# Tuning an antibody Fv against NADH-quinone oxidoreductase subunit F

The target is NADH-quinone oxidoreductase subunit F from Eubacteriales, possibly a single domain of it.

Target sequence: MRVTICIGSACHLKGSREIIQQLQELVTEHGLSEKVDLNGSFCSGNCVNGVCVTVDDKLYSLKPDDTKEFFEKEILGRL

Starting Fv, numbered sequentially along each chain: VH: EVQLQQSGAELVRAGSSVKMSCKASGYTFTDYYMNWVKQRPGQGLEWIGYIYPGNGDTKYNEKFKGKTTLTVDKSSSTAYMQLRSLTSEDSAVYFCARLLIPLTPSSKPYWGQGTTLTVSS VL: DIQMTQTTSSLSASLGDRVTISCRASQDLSKFLNWYQQKPDGTVKLLIYYASRLQSGVPSRFSGSGSGTDYSLTISNLEQEDIATYFCQQTYSESYTFGGGTKLEIK

The predicted pose of the binder on its target:
Amino acid sequence: MRVTICIGSACHLKGSREIIQQLQELVTEHGLSEKVDLNGSFCSGNCVNGVCVTVDDKLYSLKPDDTKEFFEKEILGRL
Amino acid sequence: EVQLQQSGAELVRAGSSVKMSCKASGYTFTDYYMNWVKQRPGQGLEWIGYIYPGNGDTKYNEKFKGKTTLTVDKSSSTAYMQLRSLTSEDSAVYFCARLLIPLTPSSKPYWGQGTTLTVSS
Amino acid sequence: DIQMTQTTSSLSASLGDRVTISCRASQDLSKFLNWYQQKPDGTVKLLIYYASRLQSGVPSRFSGSGSGTDYSLTISNLEQEDIATYFCQQTYSESYTFGGGTKLEIK
């Protein structure tokens, strides 16, 4: 499973680094570090209502406060 | 398997231009930024810029603006770098690289083998 | 652009030694820093990501540390295959700047 978080300047202002920190902790706590390819990428995009996050080919818009629920539904729930 | 195959060594005269290529395979070309890196003999790595093949967006190191043009051909999964107004300072090995910010052990960047450019006077 | 400084350009050490290579950034990177190894044949390999995390397939004698603006790579029990040039790279900003490199030689 490949999870890509946008870390460009616009997404930085929307809290992408907080999302990264939470996802890194959740992936480690669930023993998923070898199953989940968690990575950052710079994007040129103006993410609409949050930070762009892609799980495989599916695009999401995420805020820091939604990260745990997102992880449970879209990362754990898809494994 | 992810592979980045770069074009062969170039010997060119000062003042001319050169265009080198980086053919990608083993992944969806349009999903990842393609970066270019310069290394002069006996010196460190220097980031030139990137291109996002999905939409053609580019970003350049300020030092290389005006020197460098990055393009892609989506149909052949190939990235290109053109250098113009060549001088001896442009003699270097040039790498293409799929650089990501790895956040788990299972993610990694991939580097091409490098293209050696020699600029003769 | 974020400037990355490796003040030691060349380092000589003996087999079995413990060596530390330093890297300083012009601003806080929040641990968005990688360490690369470049072998004499030009091959570039990621060793450490996110300042201190070991990439898959990299020997545990490699370790990274640091935060803020100051980071280091440590190689324990130096081996012949560790002859290489080592680069830090910031991944905090879009400009992906590298340090100047530290060439490691075995005496």
């Amino acid at each position: 499973m490949r999870v890509t978080i946008c870390i460009g300047s616009a997404c930085h202002l929307k809290g992408s680094r907080e999302i990264i920190q939470q996802l890194q902790e959740l992936v480690t706590e669930h023993g998923l570090s070898e199953k989940v390819d968690l990575n950052g990428s710079f994007c040129s995009g103006n993410c609409v209502n949050g930070v762009c996050v892609t799980v495989d080919d599916k695009l999401y818009s995420l805020k820091p406060d939604d990260t745990k629920e997102f992880f449970e539904k879209e990362i754990l729930g898809r494994l | 398997e992810v592979q980045l195959q770069q074009s062969g060594a170039e010997l060119v005269r000062a003042g001319s231009s050169v265009k080198m290529s980086c053919k990608a395979s083993g992944y969806t070309f349009t999903d990842y930024y393609m970066n270019w890196v310069k290394q002069r003999p006996g010196q460190g790595l220097e980031w030139i810029g990137y291109i996002y093949p999905g939409n053609g967006d580019t970003k350049y190191n300020e030092k290389f603006k005006g020197k460098t043009t990055l393009t892609v051909d989506k149909s052949s999964s190939t990235a290109y770098m053109q250098l113009r107004s060549l001088t001896s300072e442009d003699s270097a090995v040039y790498f293409c690289a799929r650089l990501l910010i790895p956040l788990t052990p299972s993610s990694k960047p991939y580097w091409g083998q490098g293209t050696t450019l020699t600029v003769s006077s | 652009d974020i400037q990355m400084t490796q003040t030691t350009s060349s380092l000589s050490a003996s087999l079995g030694d413990r060596v530390t290579i330093s890297c300083r950034a012009s601003q806080d990177l929040s641990k968005f820093l990688n360490w690369y190894q470049q072998k004499p044949d030009g091959t570039v390999k990621l060793l450490i990501y996110y300042a201190s995390r070991l990439q898959s397939g990299v020997p545990s004698r490699f370790s990274g540390s640091g935060s803020g603006t100051d980071y280091s790579l440590t190689i324990s029990n130096l081996e012949q295959e560790d002859i290489a040039t080592y680069f830090c790279q910031q991944t905090y900003s879009e400009s992906y700047t590298f340090g100047g490199g530290t060439k490691l030689e075995i005496k």

All structures and binding changes here are computed predictions, unconfirmed by measurement.

## Trial 1: heavy-chain Tyr33Leu, light-chain Tyr92Asp

Problem: Would the binder be predicted to bind better or worse after these mutations?

Solution: Better, so this becomes the running best. Leu33 still rests against target Phe42 but gives up tyrosine's hydrogen bonds to the target's Phe42–Ser44 backbone. In CDR-L3, Asp92 replaces packing and a backbone hydrogen bond to target Arg17 with a salt bridge. Charge pairing plausibly helps, though neither mutation is tested alone.

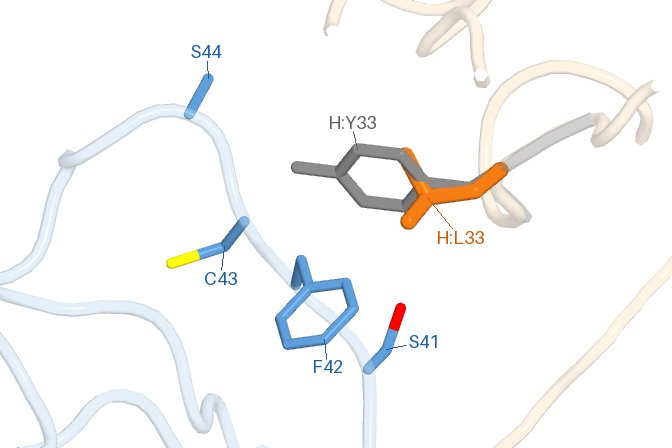
Heavy-chain Tyr33Leu near target Phe42, Cys43 and Ser44, with old side chains gray, new ones orange and target residues blue. These views use one predicted model apiece and draw its polar contacts as dashes; the text follows the consensus of the predictions, so the two can differ.

## Trial 2: light-chain Thr91Ile and Glu94Leu

Problem: Is this variant predicted to outperform the running best at binding?

Solution: No, it underperforms badly and is dropped. Thr91 grazed target Ile7 and Phe42, and Glu94 leaned on Phe42. Hydrophobic replacements look suited to those neighbors, yet no reliable pose emerges, and the contacts do not say why.

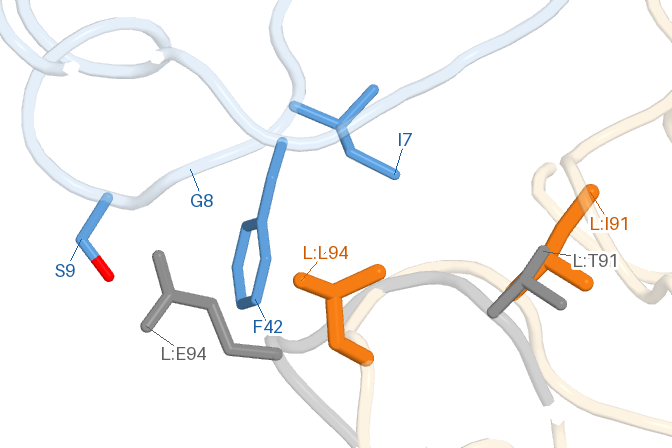
Light-chain Thr91Ile and Glu94Leu near target Ile7 and Phe42.

## Trial 3: heavy-chain Leu103His, light-chain Tyr50Ser

Problem: If the binder carried these mutations, would its predicted binding get stronger?

Solution: No, it would weaken sharply, so both are discarded. The variant cannot be placed with confidence. CDR-H3's Leu103 nestled between the target's helix (Ile20, Gln24) and strand (Leu38, Asn39), a partly hydrophobic spot that may not suit polar histidine. Tyr50 only brushed target Gln21 and Gln24.

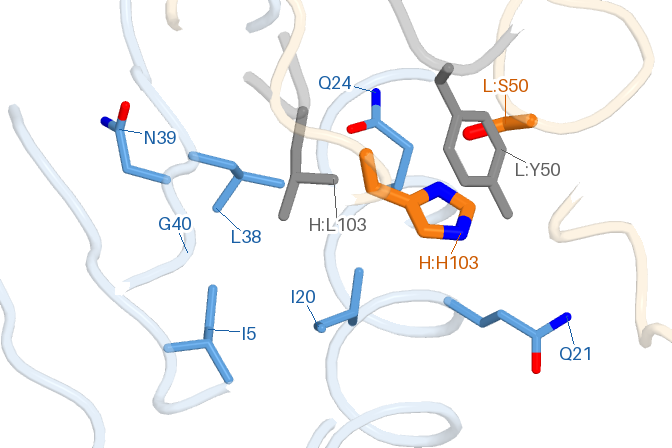
Heavy-chain Leu103His and light-chain Tyr50Ser near target Ile20, Gln24 and Leu38.

## Trial 4: heavy-chain Thr104Ile, light-chain Arg53Leu

Problem: Do these mutations make a better predicted binder?

Solution: No, a far worse one, which is set aside. Its pose is uncertain. Thr104 hydrogen-bonded to the backbone of target Val36 and Leu38, and isoleucine lacks the hydroxyl for that job. Arg53 made only slight contact with target Gln24.

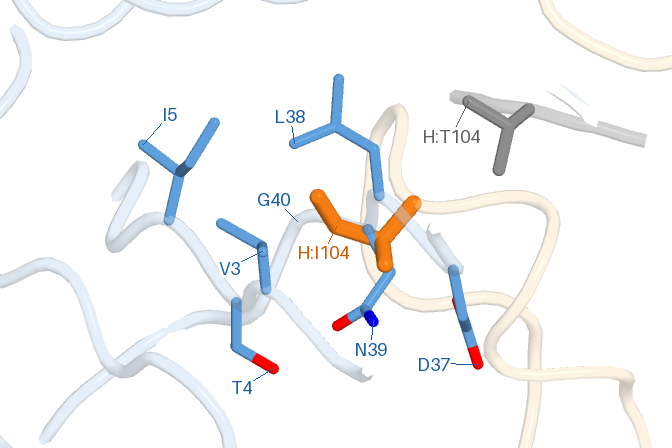
Heavy-chain Thr104Ile, laid onto the earlier pose, near target Asp37 and Leu38.

## Trial 5: heavy-chain Leu100Pro, light-chain Asp92Tyr

Problem: What is the predicted impact on binding strength?

Solution: It decreases greatly, and the running best stands. No dependable pose is found. Leu100 lay against target Asn39, and proline may distort CDR-H3 there. Restoring Tyr92 also removes the charge that paired with target Arg17.

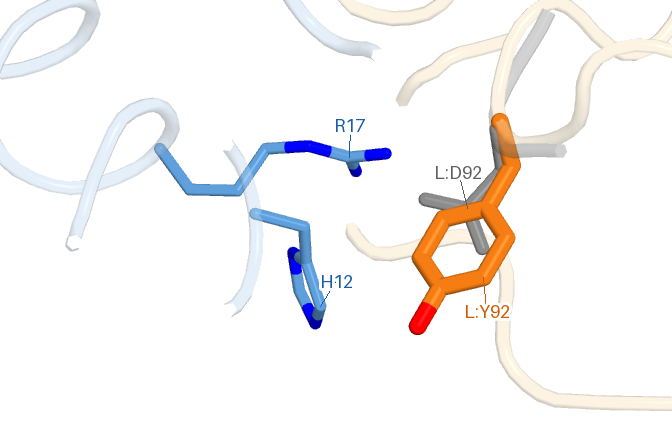
Light-chain Asp92Tyr, laid onto the earlier pose, near target His12 and Arg17.

## Trial 6: heavy-chain Thr104Phe, light-chain Ser56Lys

Problem: Would predicted binding be better or worse after this pair?

Solution: Much worse, apparently, so neither stays. The placement is again unreliable. Phenylalanine adds bulk and, like isoleucine, cannot reproduce Thr104's side-chain hydrogen bonds to the target strand. Ser56 only skimmed target Glu34, and the possible charge pair with lysine does not rescue the variant.

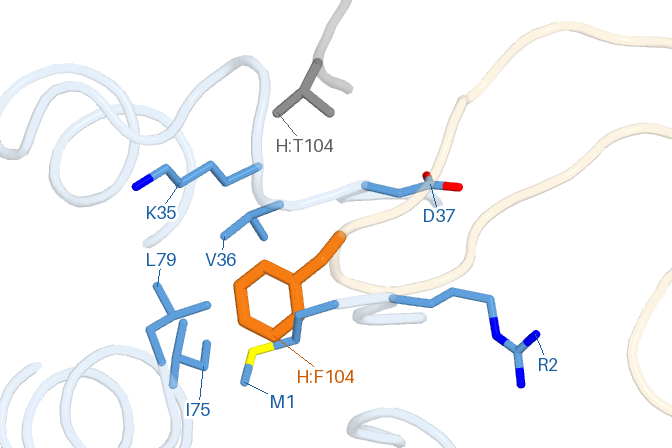
Heavy-chain Thr104Phe, laid onto the earlier pose, near target Val36 and Asp37.

## Trial 7: light-chain Asp92Tyr and Tyr96Leu

Problem: Is this variant expected to outperform the running best at binding?

Solution: No, it underperforms and is rejected. Without a trustworthy pose, only the old contacts guide us: Asp92 paired with target Arg17, and Tyr96 sat against target Phe42. Losing either the charge or the aromatic ring could matter.

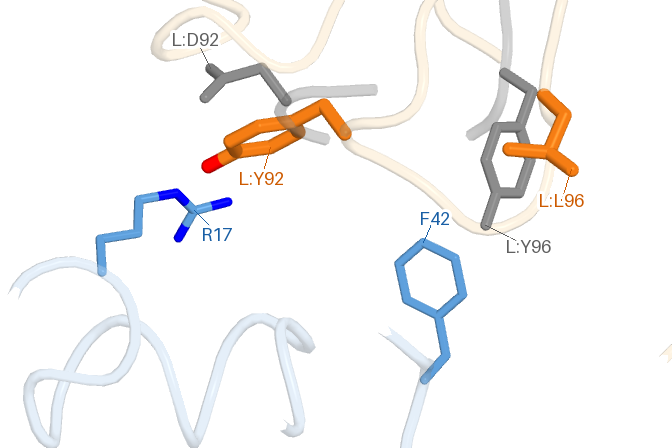
Light-chain Asp92Tyr and Tyr96Leu near target Arg17 and Phe42.

## Trial 8: heavy-chain Ser106Ala and Pro109Ile

Problem: With these mutations, would predicted binding get stronger?

Solution: Yes, much stronger, making a new running best. Ser106 hydrogen-bonded to the backbone of target Val36. Ala106 instead makes a main-chain hydrogen bond with target Ser33 and fits against Glu34 and Asp37. Position 109 has no lasting target contact either way, but removing proline may help CDR-H3 settle. Elsewhere, heavy-chain Asp31 gains packing with target Arg2, while Leu33 leaves target Phe42.

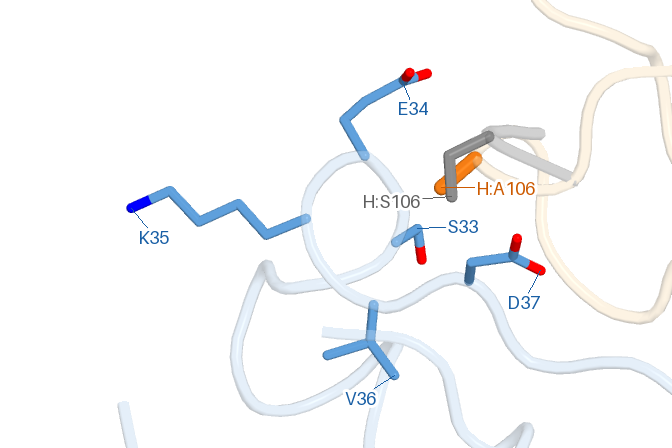
Heavy-chain Ser106Ala near target Ser33, Glu34, Val36 and Asp37.

## Trial 9: heavy-chain Ile101Ser, light-chain Tyr50Thr

Problem: Does this pair make a better binder in the prediction?

Solution: No, a much worse one, and it is dropped. Its position on the target is unresolved. Ile101 lay against target Ile7, Gly40 and Phe42, with a main-chain hydrogen bond to Gly40. Small, polar serine probably leaves that hydrophobic patch unfilled, though losing Tyr50's glancing contacts may contribute.

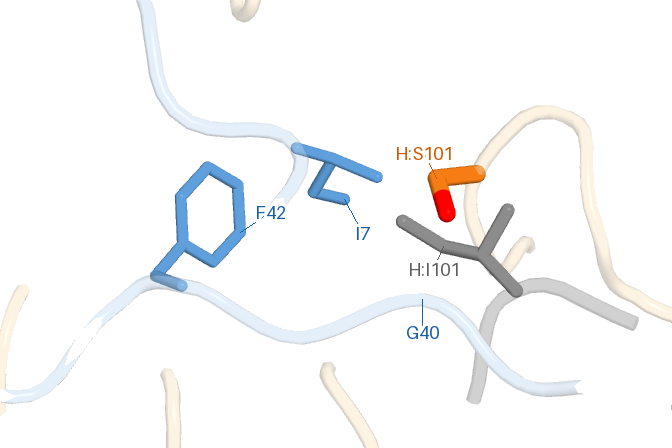
Heavy-chain Ile101Ser near target Ile7, Gly40 and Phe42.

## Trial 10: heavy-chain Tyr50Thr and Ser107His

Problem: How do these mutations affect predicted binding strength?

Solution: It falls steeply, so both are discarded. No convincing pose results. Ser107 hydrogen-bonded to target Asp37 and the Leu38 backbone, where histidine may be too large. This Tyr50, in CDR-H2, only grazed target Phe42.

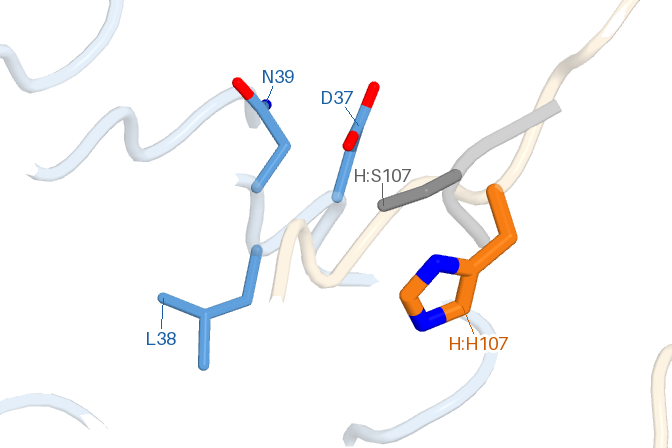
Heavy-chain Ser107His, laid onto the earlier pose, near target Asp37 and Leu38.

## Trial 11: heavy-chain Ala106Trp, light-chain Phe32Gly

Problem: Is the binder predicted to bind better or worse afterward?

Solution: Far worse, and the running best stays. The variant has no well-defined pose. Tryptophan may crowd the place Ala106 held beside target Ser33, Glu34 and Asp37, while glycine removes the Phe32 ring that covered target Arg17 and Ile20.

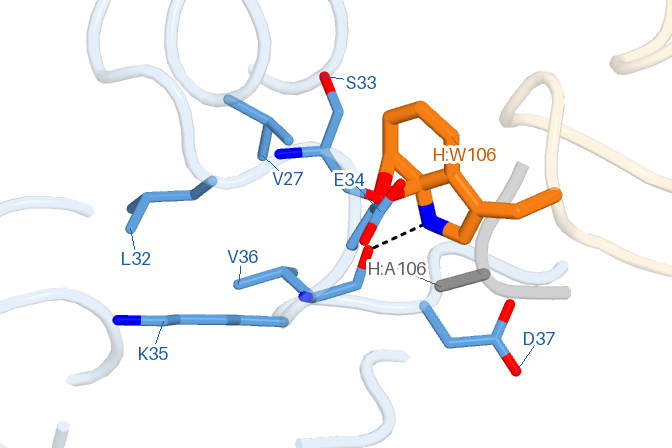
Heavy-chain Ala106Trp near target Ser33, Glu34 and Asp37.

## Trial 12: heavy-chain Tyr52Asn and Leu100Thr, light-chain Ser30Asp and Thr91Val

Problem: Does this variant outperform the running best in predicted binding?

Solution: Yes, it outperforms, and all four carry forward. In CDR-L1, Asp30 turns serine's hydrogen bond with target Arg17 into a salt bridge, a plausible but unisolated source of the gain. Thr100 touches target Asn39 more lightly than leucine did, Val91 still skims target Ile7 and Phe42, and position 52 remains out of steady contact. Heavy-chain Ser107 loses its bond to the target's Leu38 backbone.

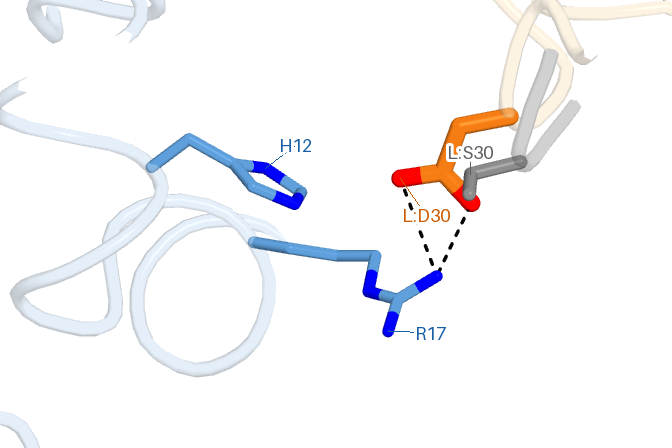
Light-chain Ser30Asp near target His12 and Arg17.

## Trial 13: heavy-chain Leu33Asp, light-chain Ser93Asp

Problem: If the binder carried these mutations, would its modelled binding get stronger?

Solution: Yes, it would, giving a new running best. Direct contacts do not explain it: position 33 has no steady partner, and position 93 only brushes target Phe42, before and after. The effect may be indirect, since light-chain Arg53 gains a hydrogen bond to target Gln24, and heavy-chain Asp31 no longer sits near the like-charged target Asp57.

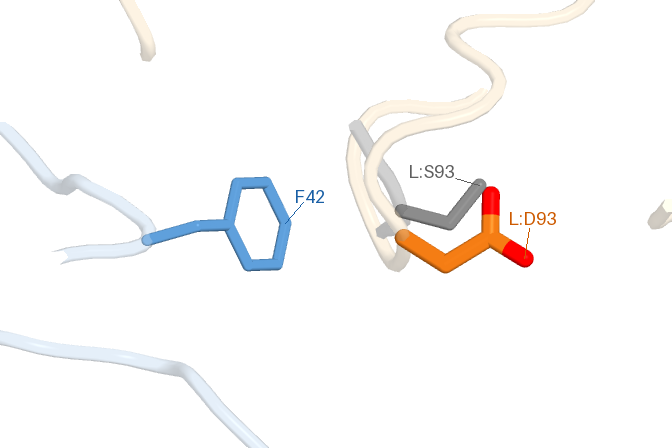
Light-chain Ser93Asp near target Phe42.

## Trial 14: heavy-chain Ile101Asp and Ser107His

Problem: Do these mutations improve the binder's predicted binding?

Solution: No, they make it far worse and are rejected. The pose becomes uncertain. Aspartate would put a charge where Ile101 met target Ile7 and Phe42, which is probably costly, and histidine replaces the hydroxyl that bonded to target Asp37.

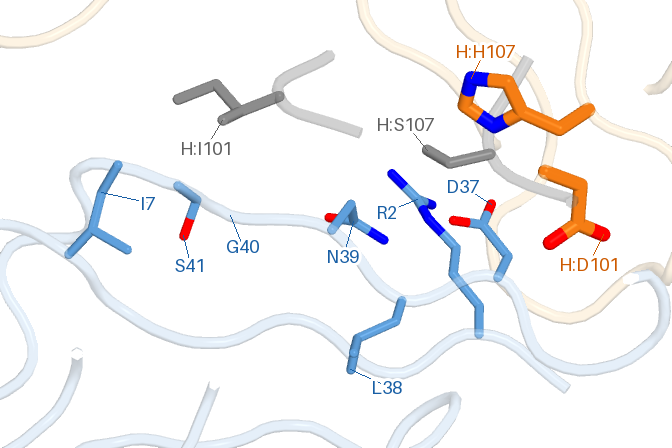
Heavy-chain Ile101Asp and Ser107His, laid onto the earlier pose, near target Ile7, Asp37 and Gly40.

## Trial 15: heavy-chain Ala106Phe, light-chain Ser56Tyr

Problem: What happens to predicted binding strength?

Solution: It decreases sharply, so neither is kept. Phe106 touches target Ser33 and Glu34 but loses alanine's main-chain bond to Ser33 and its contact with Asp37. Heavy-chain Thr104 loses its hydrogen bonds to target Val36 and Leu38, suggesting that bulk pries the loop off the strand. Tyr56 also forfeits the hydrogen bond Ser56 had by now formed with target Glu34.

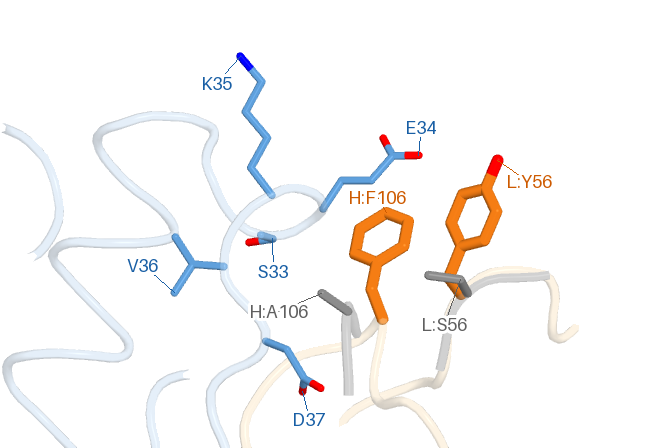
Heavy-chain Ala106Phe and light-chain Ser56Tyr near target Ser33, Glu34 and Asp37.

## Trial 16: heavy-chain Tyr32Phe, light-chain Asp30Gly

Problem: Would the binder be expected to bind better or worse after these changes?

Solution: Neither, it should be similar, and the running best stays. Phe32 lies against target Arg2 as tyrosine did, so the hydroxyl seems dispensable. Gly30 gives up the salt bridge to target Arg17, but light-chain Asp28 forms one instead, perhaps compensating.

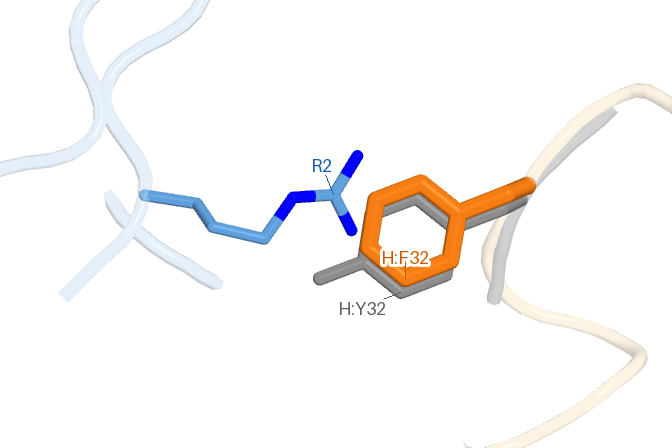
Heavy-chain Tyr32Phe near target Arg2.

## Trial 17: heavy-chain Ser107His and Lys108Gly

Problem: Is this variant predicted to outperform the running best?

Solution: No, it falls far short and is discarded. His107 touches target Asp37 without serine's hydrogen bond, and Gly108 loses lysine's faint contact with target Glu34. Although heavy-chain Thr100 gains a hydrogen bond to target Asn39, Thr104 and Ala106 lose their main-chain bonds to target Leu38 and Ser33. Every His107 variant fares badly, which implicates histidine without isolating it.

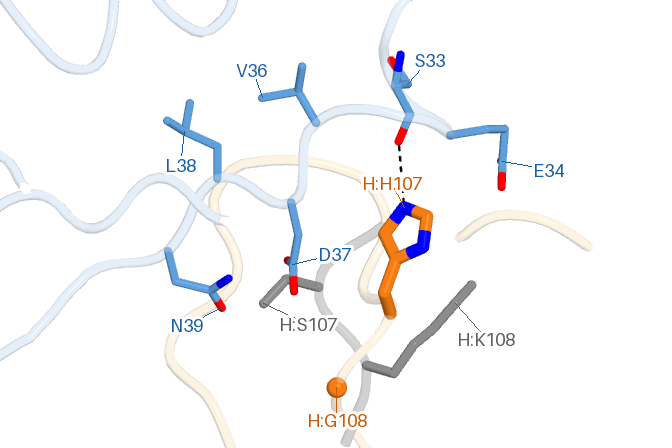
Heavy-chain Ser107His and Lys108Gly near target Glu34, Asp37 and Leu38.

## Trial 18: heavy-chain Asp31Pro and Pro105Asn

Problem: Would these mutations strengthen predicted binding?

Solution: No, it would stay about the same, so they are not adopted. Pro31 keeps aspartate's backbone hydrogen bond to target Arg2. Where Pro105 rested on target Ser33 and Glu34, Asn105 hydrogen-bonds to both. Light-chain Arg53 loses its bond to target Gln24, possibly offsetting this.

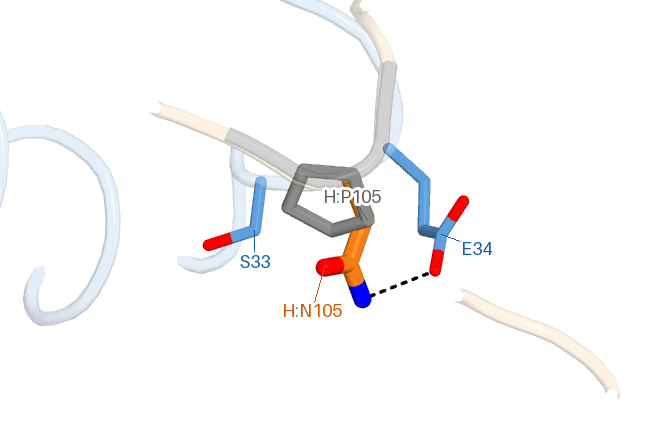
Heavy-chain Pro105Asn near target Ser33 and Glu34.

## The overall best design

The trial 13 design is the best, with a confidently modelled interface and far better predicted binding than the start. It carries heavy-chain Tyr33Asp, Tyr52Asn, Leu100Thr, Ser106Ala and Pro109Ile, plus light-chain Ser30Asp, Thr91Val, Tyr92Asp and Ser93Asp.

Final sequence: VH: EVQLQQSGAELVRAGSSVKMSCKASGYTFTDYDMNWVKQRPGQGLEWIGYINPGNGDTKYNEKFKGKTTLTVDKSSSTAYMQLRSLTSEDSAVYFCARLTIPLTPASKIYWGQGTTLTVSS VL: DIQMTQTTSSLSASLGDRVTISCRASQDLDKFLNWYQQKPDGTVKLLIYYASRLQSGVPSRFSGSGSGTDYSLTISNLEQEDIATYFCQQVDDESYTFGGGTKLEIK

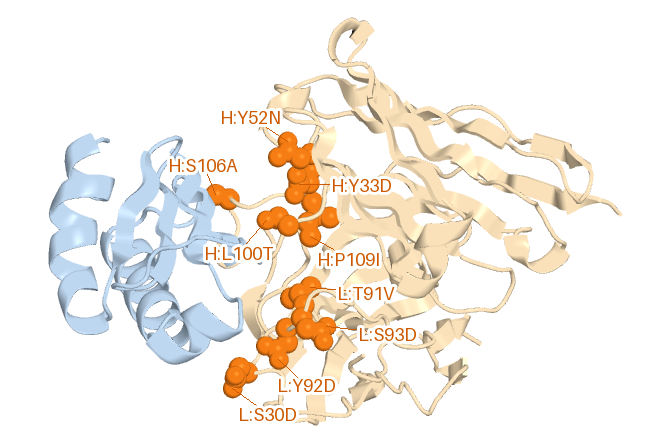
The whole final complex, with the target pale blue, the binder pale orange and side chains that differ from the start as orange spheres.

## What this target wants

Since mutations always come in groups, preferences at single positions are inferences. The predictions favor a CDR-H3 that follows the target from Ser33 to Gly40, held by backbone hydrogen bonds. Heavy-chain Ile101 and Leu103 supply hydrophobic side chains for target Ile7, Phe42, Ile20 and Leu38. Heavy-chain Thr104 and Ser107 offer compact hydroxyl groups to the target's strand, and position 106 does best with small alanine.

Around that loop, the predictions favor acidic side chains near target Arg17, at light-chain 92 and at 30 or 28. They also favor retaining aromatic rings at light-chain 32 and 96, against the target's helix and Phe42, and at heavy-chain 32, against target Arg2. Heavy-chain 31 and 105 appear more tolerant.

They disfavor polar or charged replacements at heavy-chain 101 and 103, bulkier side chains at 104, 106 and 107, and proline at 100.